# Editing an antibody Fv against a PqqD family protein

The target is a PqqD family protein from an unclassified Rathayibacter.

Target sequence: MTTVDPGALDHAVWARSDQLAFVEDDTEAVLLDLLSPFPVPLVLKGTAHAIWRRLEHPSTTVEILAGLADEYGVPREVLEEDVLSFLLQLSTADVVHRLPSR

Starting heavy chain (HC) and light chain (LC), each numbered sequentially: VH: EVQLVQSGAEVKKPGASVKVSCKASGYTFTDYLMSWVRQAPGQRLEWMGYIYPGNGNTKYNEKFTGRVTITRDTSASTAYMELSSLRSEDTAVYYCARNREEGRLRPTIILAYWGQGTLVTVSS VL: DIQMTQSPSSLSASVGDRVTITCRASQDINYALNWYQQKPGKAPKLLLYYFFLRQSGVPSRFSGSGSGTDYTLTISSLQPEDFATYFCQQSKSLPTTFGGGTKVEIK

All structures and binding outcomes here are computational predictions, not measurements.

## Round 1: HC 104

Changing R to I at position 104, in CDR-H3, leaves predicted binding about the same. Neither version settles into a reliable pose, so contacts offer no explanation. The starting design remains the incumbent.

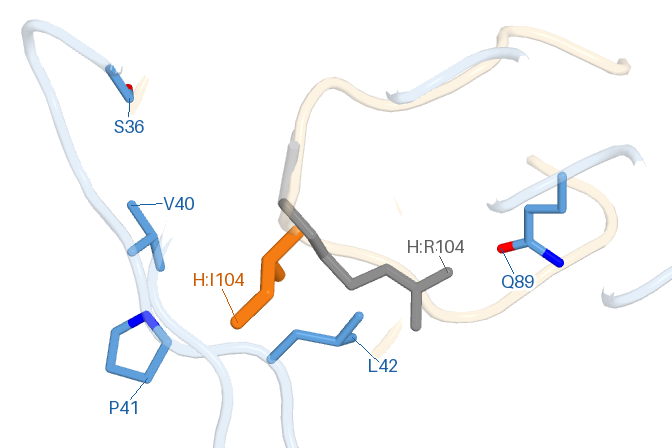
The R to I edit at HC 104 near target V40, P41 and L42, with the old side chain gray, the new one orange and target residues blue. Dashes in these pictures mark polar contacts in a single prediction; some don't hold up in repeat predictions, and the text doesn't count them.

## Round 2: HC 105

Next door, L to R at position 105 is predicted to bind worse. Again there is no trustworthy pose to interpret, and the leucine stays.

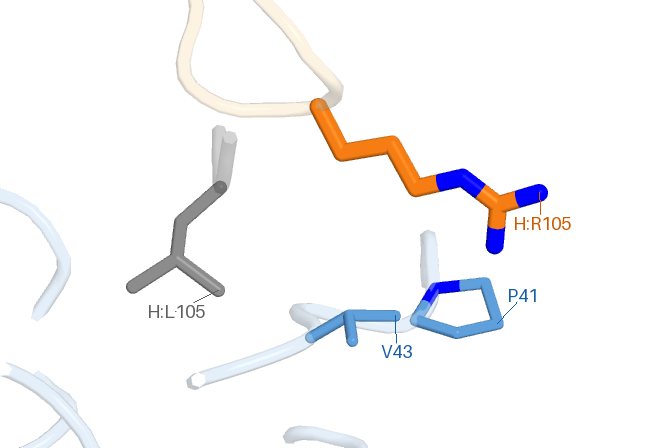
The L to R edit at HC 105 with target P41 and V43, the old binder laid onto the new pose.

## Round 3: HC 105

With L to F at position 105, the design ranks higher. A credible pose emerges, with the ring against target D33, L42 and V95. A broad aromatic side chain probably covers this largely hydrophobic patch better than leucine or a charged arginine can. This becomes the incumbent.

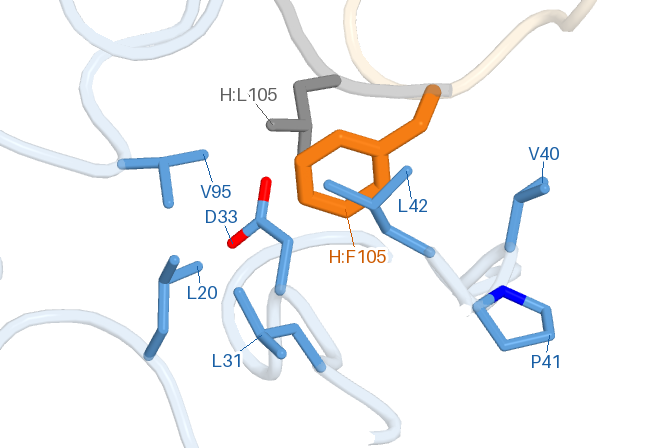
The L to F edit at HC 105 with target L20, D33, L42 and V95.

## Round 4: HC 106

R to L at position 106, also in CDR-H3, is far less likely to bind, by the model. The arginine rests against target D33 and A93, forms a salt bridge with D33 and hydrogen-bonds to the backbone of A93 and D94. Leucine can supply neither charge nor side-chain hydrogen bonds, which likely explains why the pose becomes uncertain. HC R106 stays.

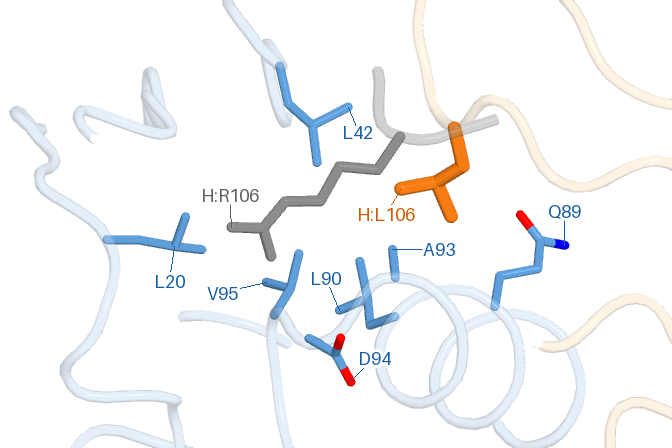
The R to L edit at HC 106 with target A93, D94 and V95, the variant laid onto the earlier pose.

## Round 5: LC 32

The predicted effect of A to N at position 32, in CDR-L1, is strongly negative. Alanine only grazes target T92, yet asparagine leaves no dependable pose. So faint a contact doesn't explain the drop, though there may be little room for a larger residue. The edit is dropped.

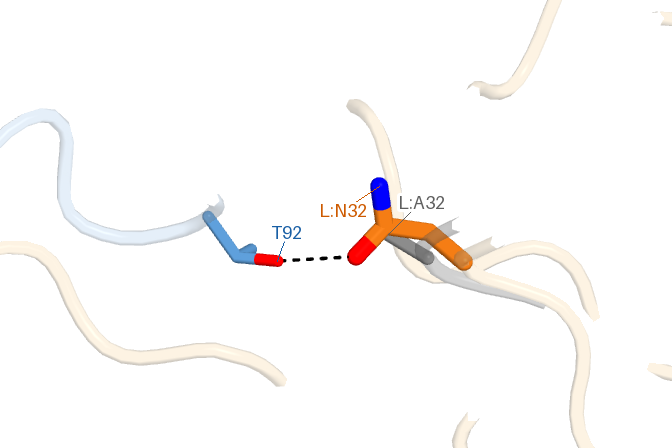
The A to N edit at LC 32 beside target T92.

## Round 6: LC 53

In CDR-L2, L to G at position 53 ranks far lower. Leucine lies against E81 and S85 on a target helix, while the glycine variant cannot be placed with confidence. Removing the side chain presumably costs that contact and may loosen the loop. The incumbent holds.

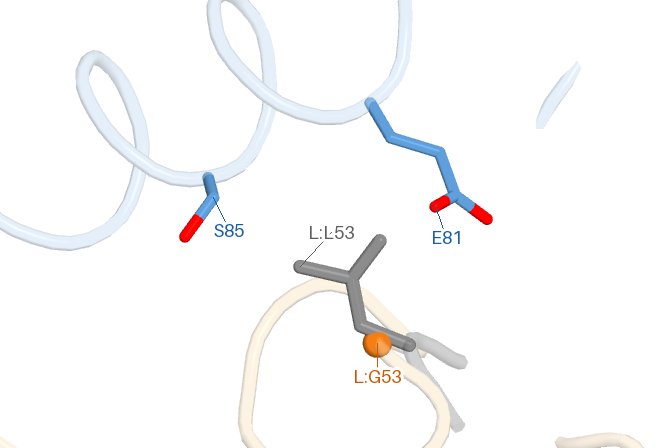
The L to G edit at LC 53 with target E81 and S85, the variant laid onto the earlier pose.

## Round 7: HC 105

F to V at position 105 is predicted to bind much worse. The ring's contacts with target D33, L42 and V95 give way to an uncertain pose. Valine is hydrophobic but short, so, as with leucine, oiliness alone seems insufficient. HC F105 stays.

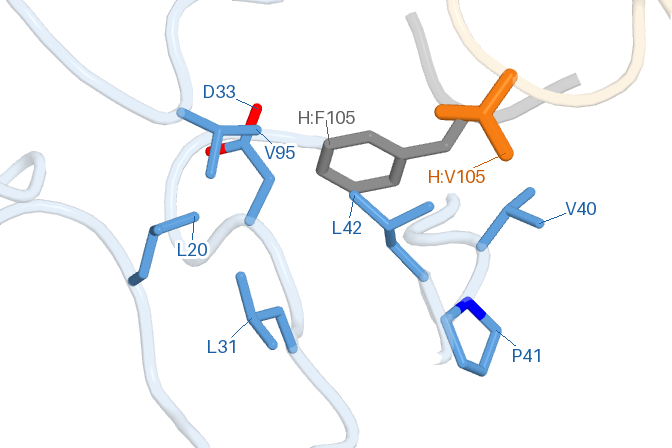
The F to V edit at HC 105 with target D33, L42 and V95.

## Round 8: HC 57 and LC 53

Together, N to I at HC position 57 and L to R at LC position 53 rank higher. In CDR-H2, the asparagine has no consistent partner, whereas isoleucine meets target F38. The arginine keeps leucine's contacts with target E81 and S85, adds a salt bridge to D82, and hydrogen-bonds to S85 and the E81 backbone.

Elsewhere, HC T108 gains a hydrogen bond to target T92, LC Y50 reaches T92, and LC F51 meets target L88. Both edits make chemical sense, pairing hydrophobe with hydrophobe and positive with negative, but neither can take sole credit. Both enter the incumbent.

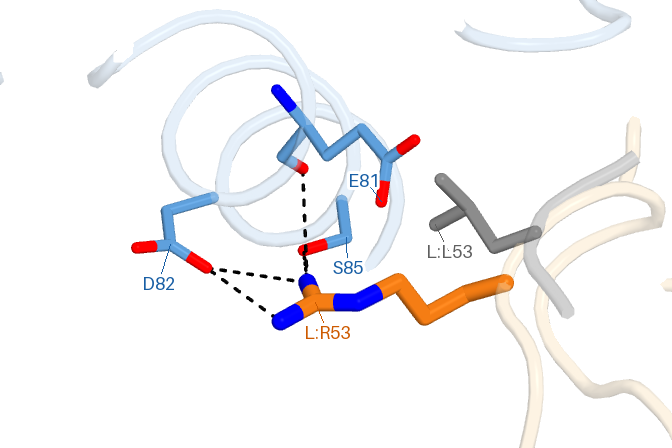
The L to R edit at LC 53 with target E81, D82 and S85.

## Round 9: HC 52 and LC 50

Pairing Y to H at HC position 52 with Y to E at LC position 50 has a strongly negative predicted effect. The HC tyrosine sits against target F38, and the LC tyrosine against target L88, Q89 and T92. The variant has no reliable pose. A smaller ring by F38 or a charge by L88 could be responsible, but the two can't be separated. Both tyrosines stay.

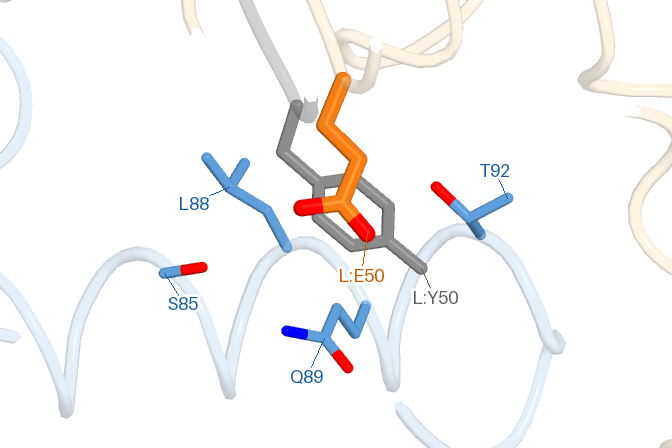
The Y to E edit at LC 50 with target L88, Q89 and T92.

## Round 10: HC 108

Back in CDR-H3, T to I at position 108 is more likely to bind, by the model. Threonine's hydrogen bond to target T92 is traded for close contact with Q89, T92 and A93 at the end of the helix. The wider nonpolar contact apparently outweighs that bond, even though HC F105 loses touch with target D33 and LC Y50 with T92. The incumbent now carries HC I108.

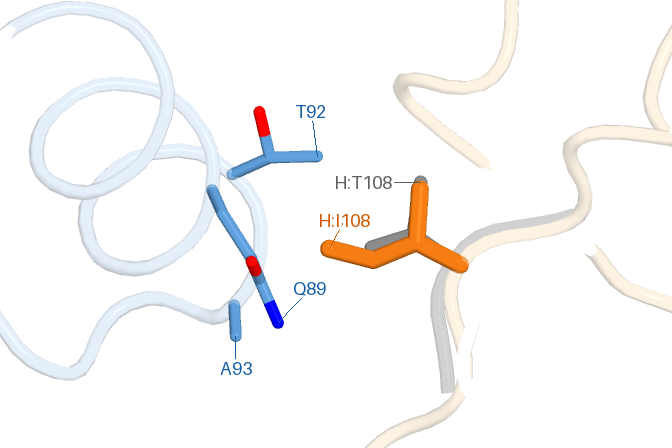
The T to I edit at HC 108 with target Q89, T92 and A93.

## Round 11: LC 53

R to T at position 53 ranks far lower. In the incumbent, the arginine forms salt bridges with both target E81 and D82. Threonine keeps the contact and hydrogen bond with target S85 but reaches neither acid. Length and positive charge appear to be what matter, and the arginine stays.

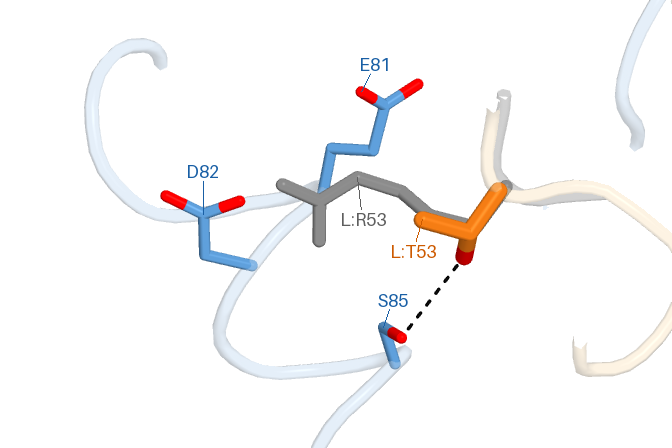
The R to T edit at LC 53 with target E81, D82 and S85.

## Round 12: HC 108 and LC 50

Combining I to N at HC position 108 with Y to N at LC position 50 is predicted to bind far worse. The isoleucine covers target Q89, T92 and A93, and the tyrosine covers L88 and Q89. With both replaced, the pose is uncertain. Lost nonpolar surface along the helix is a plausible cause, though the blame can't be divided. Neither edit is kept.

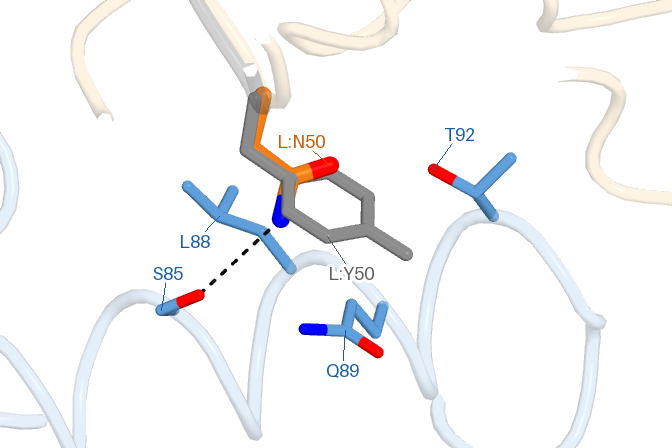
The Y to N edit at LC 50 with target L88, Q89 and T92.

## Round 13: HC 101

The predicted effect of E to D at position 101, in CDR-H3, is roughly neutral. Either acid only brushes target Q89, so shortening it probably costs little. HC F105 regains contact with target D33, without a clear benefit. The incumbent keeps its glutamate.

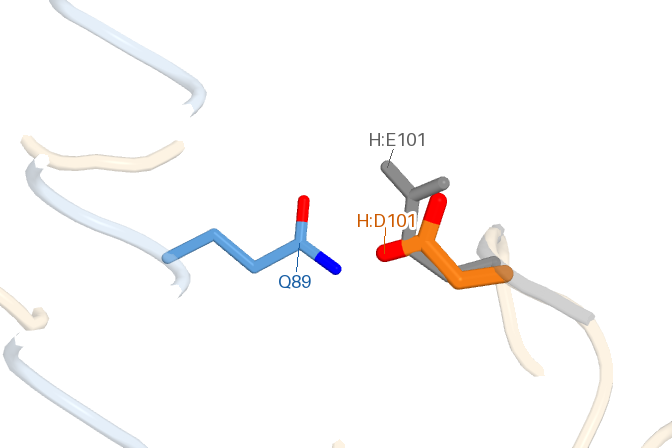
The E to D edit at HC 101 beside target Q89.

## Round 14: LC 53

With R to Y at position 53, the design is much less likely to bind, by the model. The salt bridges to target E81 and D82 are no longer possible, and no convincing pose remains. Tyrosine is large and can hydrogen-bond, so its poor showing, alongside threonine's, points to the value of charge. LC R53 stays.

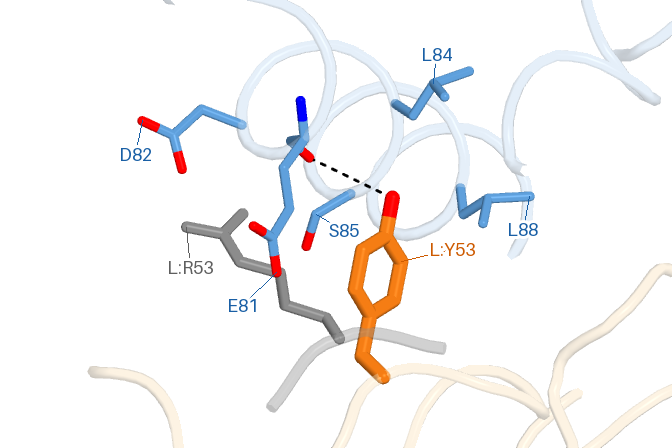
The R to Y edit at LC 53 with target E81, D82 and S85.

## Round 15: HC 101 and HC 104

E to K at position 101 plus R to Y at position 104 ranks lower. Lysine loses glutamate's faint touch on target Q89. Where arginine leans on target V40, tyrosine merely skims F38 and V40. HC F105 regains target D33, but HC I108 loses Q89. The loop may sit less snugly, through either edit or both, and the incumbent is unchanged.

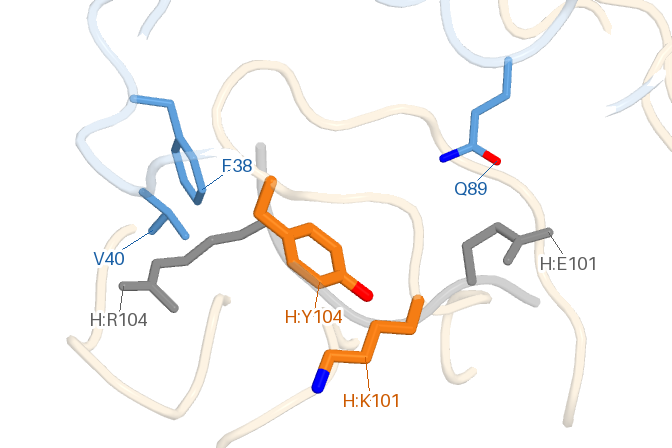
The R to Y edit at HC 104 and E to K edit at HC 101, with target F38, V40 and Q89.

## What this target wants

The best design is the one from round 10, carrying HC I57, F105 and I108 and LC R53. It is predicted to bind far better than the start, with moderate confidence in the modelled interface.

Final sequences: VH: EVQLVQSGAEVKKPGASVKVSCKASGYTFTDYLMSWVRQAPGQRLEWMGYIYPGNGITKYNEKFTGRVTITRDTSASTAYMELSSLRSEDTAVYYCARNREEGRFRPIIILAYWGQGTLVTVSS VL: DIQMTQSPSSLSASVGDRVTITCRASQDINYALNWYQQKPGKAPKLLLYYFFRRQSGVPSRFSGSGSGTDYTLTISSLQPEDFATYFCQQSKSLPTTFGGGTKVEIK

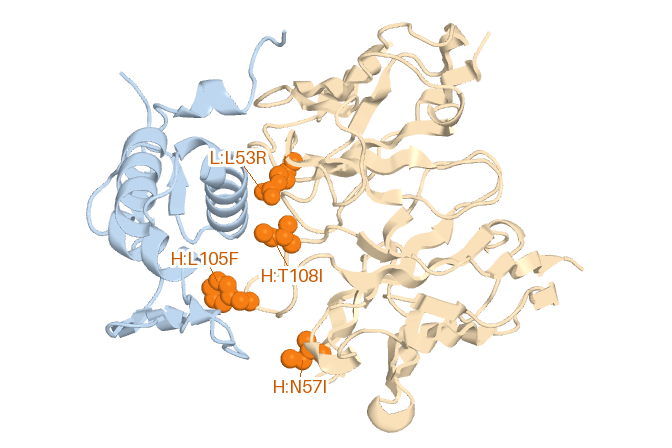
The final complex, with the target pale blue, the binder pale orange and side chains that differ from the start as orange spheres.

The predictions favor an interface carried by CDR-H3 and the light chain. CDR-H3 does best with an aromatic ring at HC 105 against target L20, L42 and V95, an arginine at HC 106 for target D33 and the nearby backbone, and a branched hydrophobe at HC 108 over target Q89, T92 and A93.

On the light chain, the predictions favor arginine at LC 53, facing target E81 and D82, and a small residue at LC 32. The aromatics LC Y31, Y50, F51 and F52 gather around target L88, and LC N30 hydrogen-bonds to target S91 and R98. Framework LC G66 and S67 meet target V4. None of these supporting residues was edited alone, and the contribution of HC I57 is likewise unresolved.

By the model, the things to avoid are a short or charged side chain at HC 105, losing the arginine at HC 106 or LC 53, and asparagine at LC 32. Paired edits also caution, less conclusively, against swapping HC Y52, HC I108 or LC Y50 for smaller polar residues.